Mutations at the interface of an antibody Fv and a bacterial target

The target is the tetrapyrrole biosynthesis glutamyl-tRNA reductase dimerisation domain-containing protein from Bacteria candidate phyla.

Target sequence: MTDTSIVTLRQKLEALIVRELEKGLAGDQITGERAHEIANIVLEAVPEDVTDSELVKIIPTLDDKASELAPVVYKILSERDELERTKQLGQLRGMIRSMQNG

Starting heavy and light chains, each numbered sequentially: VH: EVQLVESGGGLVQPGGSLRLSCAASGFEFDYFVMNWVRQAPGKGLEWVSYISLSGDYTYYADSVKGRFTISRDNAKNSLYLQMNSLRAEDTAVYYCARSSIRLVSSYFYYYADYWGQGTLVTVSS VL: DIVMTQSPLSLPVTPGEPASISCRSSQSLLHGSGYNFLDWYLQKPGQSPQLLIYLASNRFSGVPDRFSGSGSGTDFTLKISRVEAEDVGVYYCMQSVTLPTFGQGTRLEIK

Predicted structure:
Amino acid sequence: MTDTSIVTLRQKLEALIVRELEKGLAGDQITGERAHEIANIVLEAVPEDVTDSELVKIIPTLDDKASELAPVVYKILSERDELERTKQLGQLRGMIRSMQNG
Amino acid sequence: EVQLVESGGGLVQPGGSLRLSCAASGFEFDYFVMNWVRQAPGKGLEWVSYISLSGDYTYYADSVKGRFTISRDNAKNSLYLQMNSLRAEDTAVYYCARSSIRLVSSYFYYYADYWGQGTLVTVSS
Amino acid sequence: DIVMTQSPLSLPVTPGEPASISCRSSQSLLHGSGYNFLDWYLQKPGQSPQLLIYLASNRFSGVPDRFSGSGSGTDFTLKISRVEAEDVGVYYCMQSVTLPTFGQGTRLEIK
């Protein structure tokens, strides 16, 4: 049985790009030609075998390469900030629980 | 753990309507394209419909176009299929399935990586 | 619509022996991206389908390495190097170059 419950950083990136491109195409904010250009910019910037730690560094640069990706970059960075706060709170609660027990 | 649980199946007369639901848990629902796939008793699989991440773009097999409406509520982690003008050939187990997205050389590829257990719809007089 | 044709439709196999399932499409599945948009699914008895192979040759996470996919264009093959009892079920190929369509299925049975 495989565990597919975890959404990788790359999966989040690719899903959010699709969402932004669909929105832009439907609103006539981007052309089909521009959508393909944006997809190619992402493929050039994000190696196929990228690690999450490498990808964390690449993602903030993507809206400089294609301004249409700014909402994607913002969404991912804001989610990572929330995740980091949740980890820090969990670590703090674990330390407090340790001190109370002994 | 990924869970997709379909409900709303049952017995309905030809020309009738049913609304199927699929409740998702254990994953971030709004990062996935969602599908309905059906399987008539003793038969193979037939793709029915899929819906984009936002819910704004929908696609249908010709056999159901105009009669079925797919929708999603991302706040409730739920997928729906409104089935109208039902026919005997719509009798099937209906599965909901999530699809992951992959960018391949300026194109988006979708693959259904997790499926629910299905709900039976029987259209009979 | 792209028609997907599988053979054989029924495949009895002795445990430990190899199995091979063919899938043929009415149009090329070699997409402009250079990838073949062909997936393989297994539906075990009484279960929903599960993904085995995507993009013709990539094993999905957790799929045993005895499963392999190959082929290009219109002809594709799923191979199981040594069949185990847990491999029984119906195997479907599916194309997604256009709106998805499935092959009719290959029922693998232990002999």

All structures and binding outcomes described here are computed, and none has been measured.

Trial 1 combines heavy Y57I, R98Q and L103M. Heavy Y57 lies against target E22 and A26, R98 hydrogen-bonds to the backbone of target T4, and L103 sits among target E14, A39, V42 and L43. What the mutations do, basically, is leave predicted binding as it was, so the starting design remains the incumbent, the best so far. Methionine keeps leucine's neighbours, while the contacts with target A26 and T4 and the hydrogen bonds to target E14 and E22 disappear, which suggests that these contribute little here.

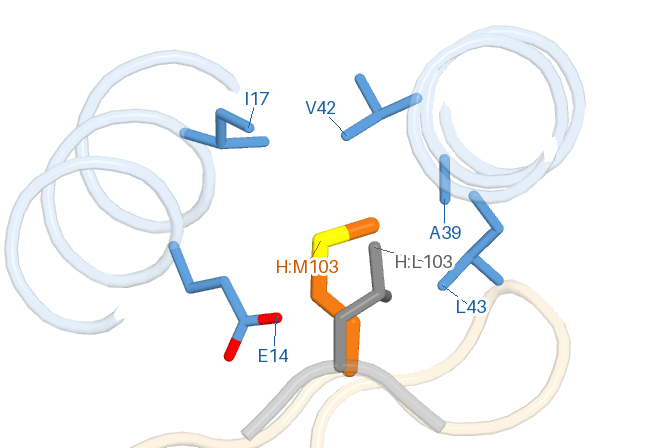
Heavy L103M beside target E14, A39, V42 and L43, with the old side chain gray, the new one orange and target residues blue. Dashes in these pictures mark polar contacts in a single prediction; the text goes by what most predictions agree on, which may be fewer bonds.

Trial 2 makes heavy F27L, E28I, V104F and S106A. Heavy E28 forms a salt bridge with target K12, the heavy S106 backbone bonds to target H36, and the other two graze target S5 and L43. The mutations are predicted to weaken binding greatly. The variant cannot be placed reliably on the target, so a lost charge pair and crowding by the new phenylalanine are only possible causes.

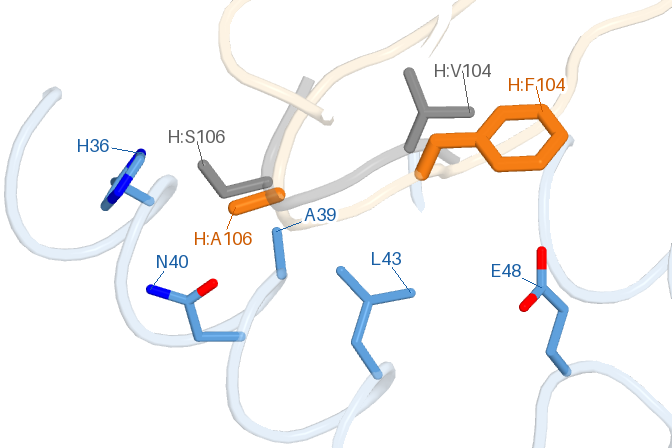
Heavy S106A and V104F near target H36, N40, L43 and E48.

Trial 3 introduces heavy G26V, L53F, R102K and S106N. The original residues respectively brush target S5, rest on A15, pair with E48 and bond to H36. The variant's affinity is estimated to be lower than the incumbent's. No dependable structure emerges to explain why, although lysine, while keeping the charge, may not reproduce arginine's reach and geometry.

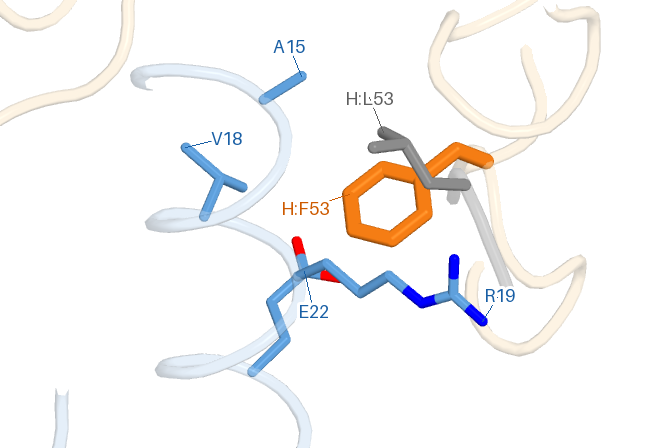
Heavy L53F near target A15, V18, R19 and E22.

Trial 4 tests heavy E28T, S105N and S106A, replacing the partner of target K12, a serine that skims target N40 and L43, and the serine bonded to target H36. Their effect is to reduce predicted binding sharply, with no trustworthy binding geometry. Like trial 2, this variant removes the heavy E28 charge and carries heavy S106A, but neither trial separates the two changes.

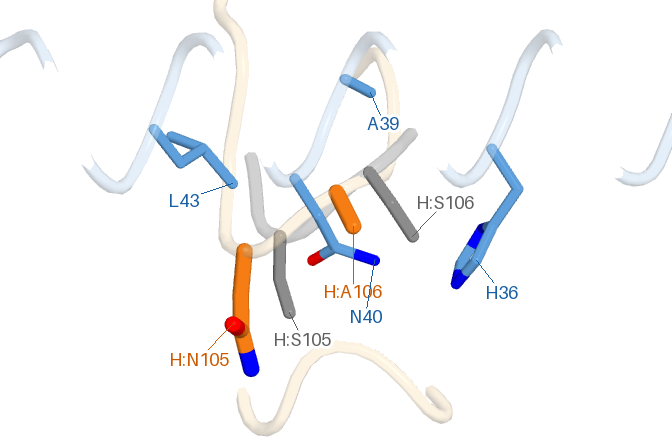
Heavy S106A and S105N near target H36, A39, N40 and L43.

Trial 5 combines heavy S54T, D56H and L103F. The serine and aspartate make no lasting contact, while the leucine occupies the largely hydrophobic patch around target A39 and L43. The mutations strengthen modelled binding, and all three pass into the new incumbent. Heavy T54 lies against target R19 and E22, bonding to the latter through both side chain and backbone, and heavy H56 meets target A26. Heavy F103 reaches target I17 and V18 but leaves V42.

Nearby, heavy D30 gains a salt bridge with target R19 and heavy S52 a hydrogen bond to target E22, although heavy Y31 and Y57 lose their bonds to target E79 and E22. Removing an aspartate may help the second heavy-chain loop settle around the acidic target E22, but no single mutation can be credited.

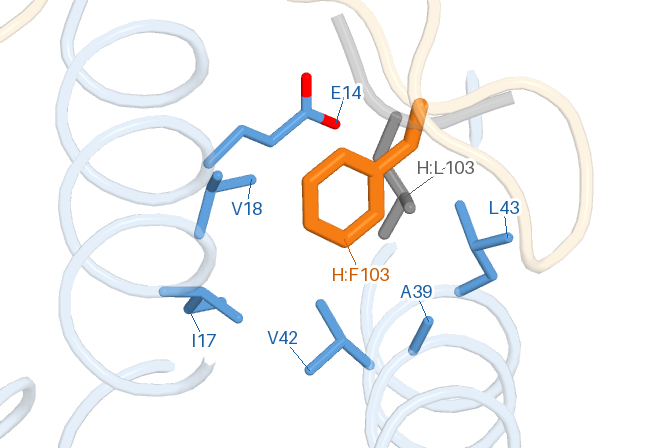
Heavy L103F among target E14, I17, V18, A39, V42 and L43.

Trial 6 makes heavy D30E, I101P and S105N. The aspartate pairs with target R19, the isoleucine covers target A15 and V18, and the serine is marginal. Estimated affinity falls far below the incumbent's, and the variant's placement is uncertain. Proline restricts the backbone and removes an amide hydrogen, so it may distort the third heavy-chain loop.

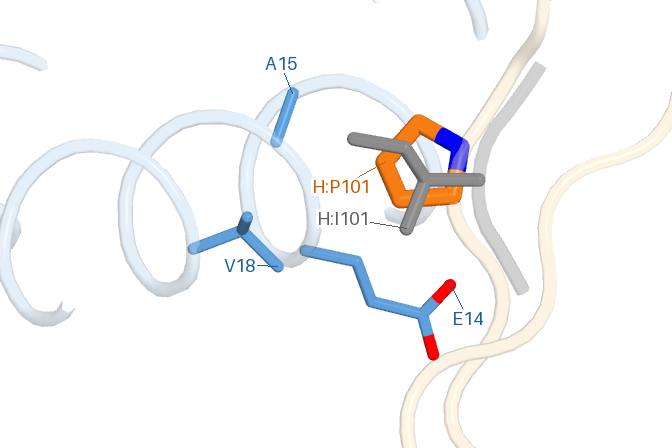
Heavy I101P near target E14, A15 and V18.

Trial 7 introduces heavy G55Y, Y57W, I101W and Y111Q. In order, the old residues graze target E22, contact E22 and A26, cover A15 and V18, and brush Q11. In essence, the set cuts predicted binding severely. No reliable complex is obtained, but three larger aromatic side chains could plausibly overfill the space along the target helix.

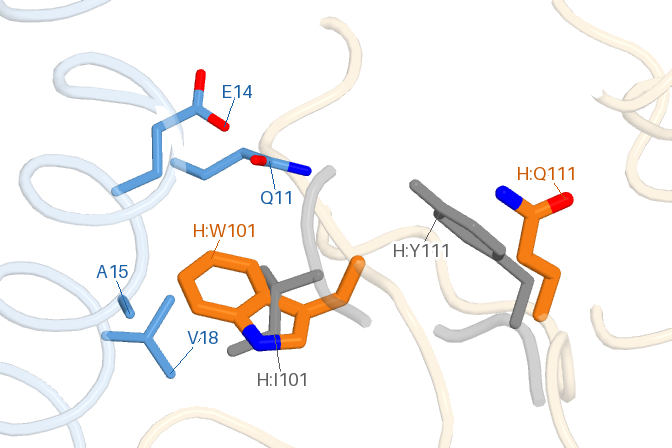
Heavy I101W and Y111Q near target Q11, E14, A15 and V18.

Trial 8 tests heavy T54I, H56D, F103A and F108L. The threonine and histidine engage target R19, E22 and A26, while the phenylalanines together cover target I17, V18, L21, A39 and L43. The mutations are expected to weaken binding greatly. Without a credible structure the cause is conjectural, but the variant loses a bonding hydroxyl, restores a negative charge and gives up much hydrophobic surface.

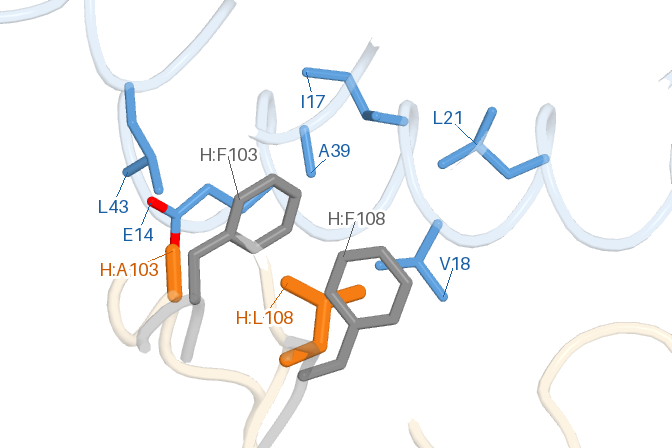
Heavy F103A and F108L, overlaid on the incumbent's pose, near target I17, V18, L21, A39 and L43.

Trial 9 combines heavy F103L and S106G with light T98N. The phenylalanine fills the hydrophobic patch, the serine contacts target H36, and the threonine has no stable partner. Affinity is estimated to be close to that of the incumbent, which is retained. Leucine contacts target E14, A39, V42 and L43, glycine's backbone bonds to target H36 and N40, and light N98 stays unengaged. Unless glycine offsets a loss, the gain in trial 5 probably does not depend on phenylalanine.

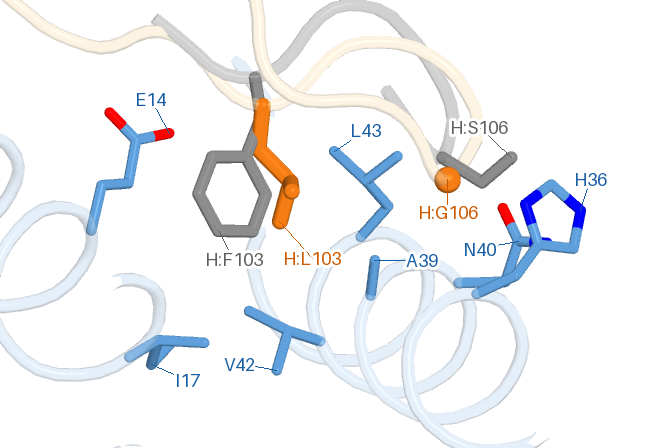
Heavy F103L and S106G near target E14, I17, H36, N40 and L43.

Trial 10 makes heavy Y57F and R98Y with light N58R and F60L. The tyrosine rests on target E22 and bonds to the A26 backbone, the arginine now only grazes target T4, and neither light residue holds a contact. The net effect is to boost predicted binding, and the variant becomes the incumbent with all four mutations. Heavy F57 lies on target E22 and A26 without needing a hydroxyl. Heavy Y98, V2 and F27 gather around target I6, and the heavy D30 backbone gains a bond to target R19. Light R58 merely brushes target E48, and light L60 remains unengaged. Burial of the hydrophobic target I6 is a plausible explanation, though no mutation is tested alone.

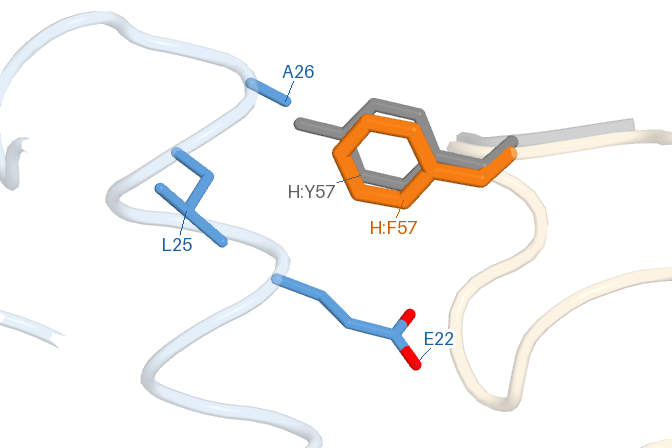
Heavy Y57F near target E22, L25 and A26.

Trial 11 introduces heavy Y98V, R102Y and S106K at residues that respectively cover target I6, form a salt bridge with E48 and bond to H36. The mutations weaken computed binding. Valine falls short of target I6, although heavy Y114 now contacts it, and the new tyrosine and lysine make only glancing contacts. Backbone bonds to target R19 and E14 also disappear, so the decline may reflect several accumulated losses.

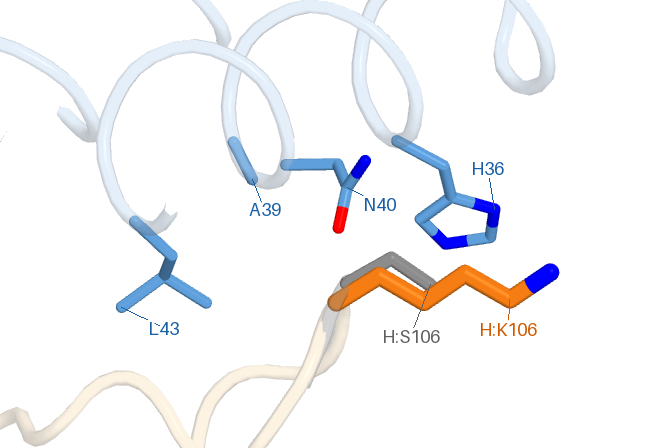
Heavy S106K near target H36, A39, N40 and L43.

Trial 12 tests heavy G26T, Y31W and F32Y. The glycine skims target T4 and I6, the tyrosine spans target V7, K12, A15 and L16, and the phenylalanine covers target I6 and V7. The variant's estimated affinity is far lower than the incumbent's. Threonine holds no contact, tryptophan misses target L16, and heavy Y32 scarcely reaches target V7. Heavy V2 and F27 also release target I6, suggesting that even exchanges among aromatic residues may upset this cluster.

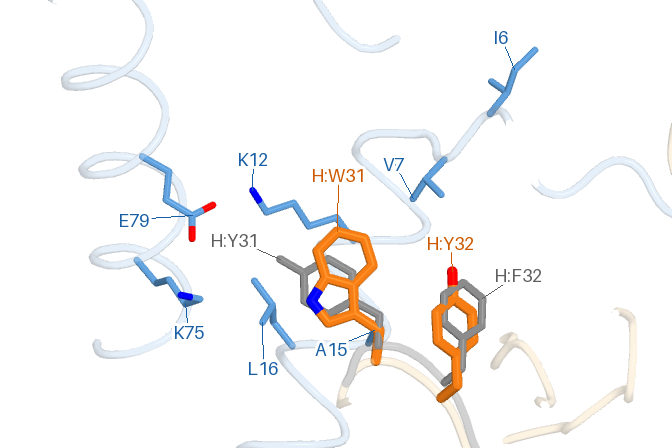
Heavy Y31W and F32Y near target I6, V7, K12, A15 and L16.

Trial 13 combines heavy G26S, D30G and Y31S, altering the same glycine and tyrosine along with the aspartate paired with target R19. What they do is reduce predicted binding. Heavy S26 has no stable partner, heavy G30 keeps only the backbone bond to target R19, and heavy S31 just reaches target A15. The small residues probably cannot replace the salt bridge and the broad aromatic surface.

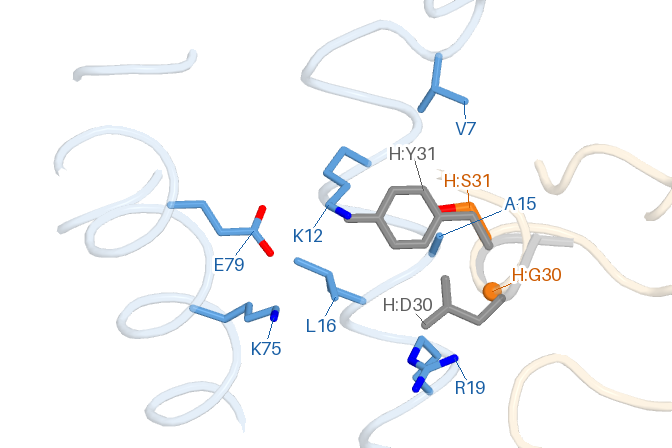
Heavy Y31S and D30G near target V7, K12, A15, L16 and R19.

Trial 14 makes heavy F27I, E28D, F57Y and Y107M. In the incumbent, these positions respectively cover target I6, bond to S5 and the I6 backbone, rest on E22 and A26, and lean on H36. The mutations greatly weaken modelled binding. Isoleucine hardly reaches target I6, tyrosine keeps only target E22, and aspartate and methionine disengage. Since an earlier incumbent accommodates heavy Y57, thinner packing at several sites is a likelier cause than that reversion alone.

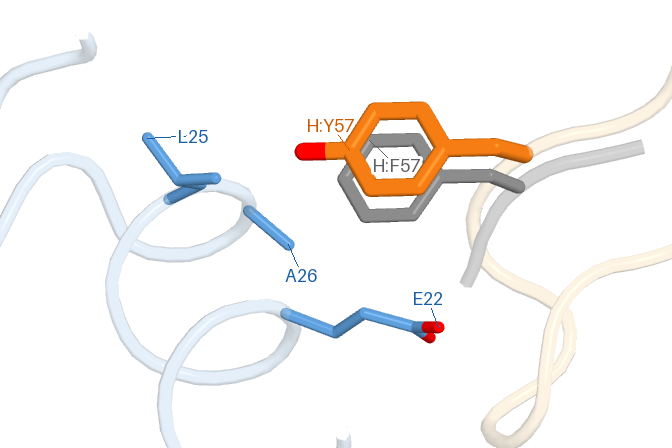
Heavy F57Y near target E22, L25 and A26.

Trial 15 introduces heavy F32W, T54R and H56I, where the old residues contact target I6 and V7, R19 and E22, and K23 and A26. Affinity is estimated to be far below the incumbent's. Arginine gains a salt bridge with target E20 but approaches the positive target R19 and K23, while isoleucine contacts target E22 and A26. Tryptophan keeps only target V7, and heavy V2 and F27 also lose target I6. Repulsion and the disrupted cluster probably outweigh the new charge pair.

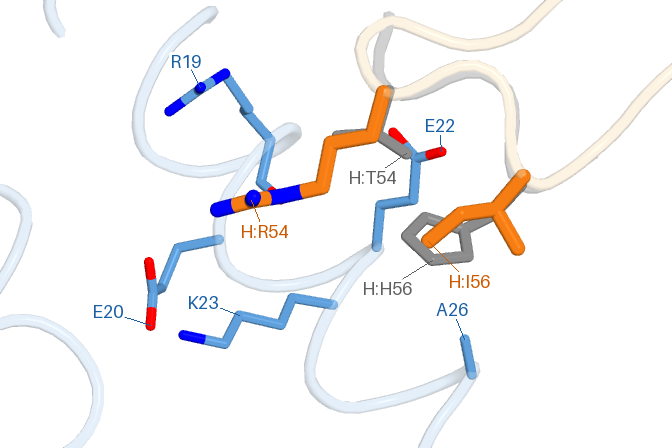
Heavy T54R and H56I near target R19, E20, E22, K23 and A26.

Trial 16 tests heavy E28T, F103L and S106G with light R58N. The old residues respectively bond to target S5 and I6, fill the hydrophobic patch, contact target H36 and graze target E48. Together the mutations leave predicted binding essentially as it was, and the incumbent stays. Threonine and asparagine make no lasting contact, leucine still occupies the patch, and glycine again bonds to target H36 and N40. Heavy E28 and light R58 therefore appear dispensable in this setting.

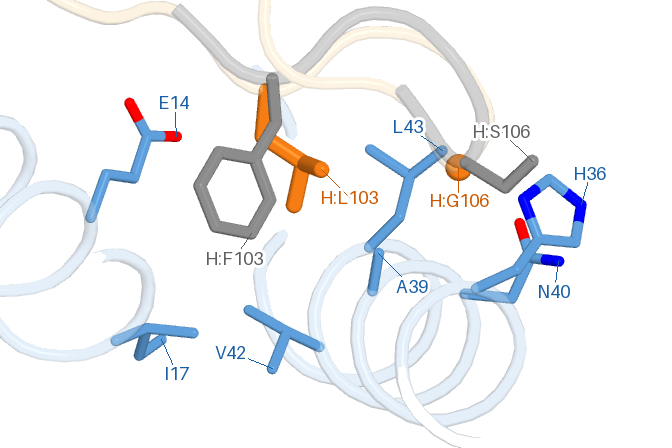
Heavy F103L and S106G near target E14, H36, A39, N40 and V42.

Trial 17 combines heavy L53E, F103L, S106Y and Y111Q. Heavy L53 lies across target A15, V18 and R19, while the others meet the hydrophobic patch, target H36 and, faintly, target Q11. The mutations are predicted to weaken binding greatly. Glutamate brings its negative charge close to target E22, tyrosine trades the bond to target H36 for contact with N40, and glutamine disengages. Heavy Y107 also loses target H36. Because heavy F103L is tolerated elsewhere, repulsion and these lost contacts are the likelier causes.

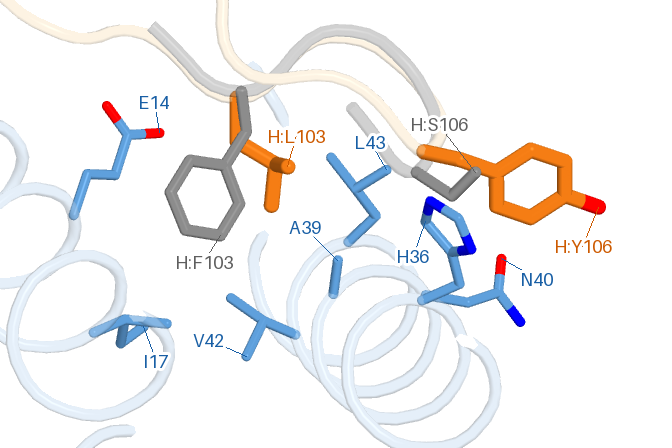
Heavy F103L and S106Y near target E14, H36, A39, N40 and L43.

The best design overall is that of trial 10, carrying heavy S54T, D56H, Y57F, R98Y and L103F with light N58R and F60L. It is predicted to bind far better than the starting design, and its interface is modelled with moderate confidence.

Final sequences: VH: EVQLVESGGGLVQPGGSLRLSCAASGFEFDYFVMNWVRQAPGKGLEWVSYISLTGHFTYYADSVKGRFTISRDNAKNSLYLQMNSLRAEDTAVYYCAYSSIRFVSSYFYYYADYWGQGTLVTVSS VL: DIVMTQSPLSLPVTPGEPASISCRSSQSLLHGSGYNFLDWYLQKPGQSPQLLIYLASRRLSGVPDRFSGSGSGTDFTLKISRVEAEDVGVYYCMQSVTLPTFGQGTRLEIK

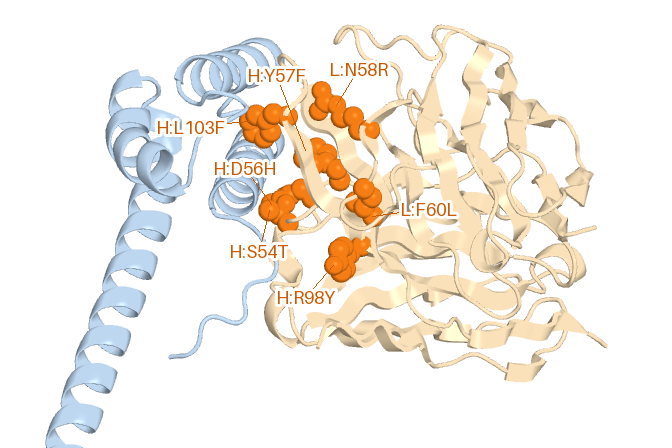
The whole final complex, with the target pale blue, the binder pale orange and side chains that differ from the start as orange spheres.

The predictions favor an interface carried by the heavy chain, although every preference is inferred from mutations made in groups. Target I6 and V7 are best enclosed by heavy V2 and the aromatic F27, F32 and Y98, with heavy Y31 extending the cover to target A15 and L16. The hydrophobic helical surface suits heavy L53, I101 and F108, together with a sizeable nonpolar residue at heavy 103, where phenylalanine, leucine and, in the starting context, methionine all appear acceptable.

Among polar contacts, the predictions favor an acid at heavy 30 for target R19, arginine at heavy 102 for target E48, and small hydroxyl residues at heavy 52 and 54 for target E22, with the rings of heavy H56 and F57 over target A26. Serine or glycine at heavy 106 preserves the backbone bond to target H36, beside heavy Y107. The predictions disfavor combinations that put an acid next to target E22, arginine between target R19 and K23, proline or tryptophan at heavy 101, or bulk at heavy 106, as well as those that loosen the cluster around target I6.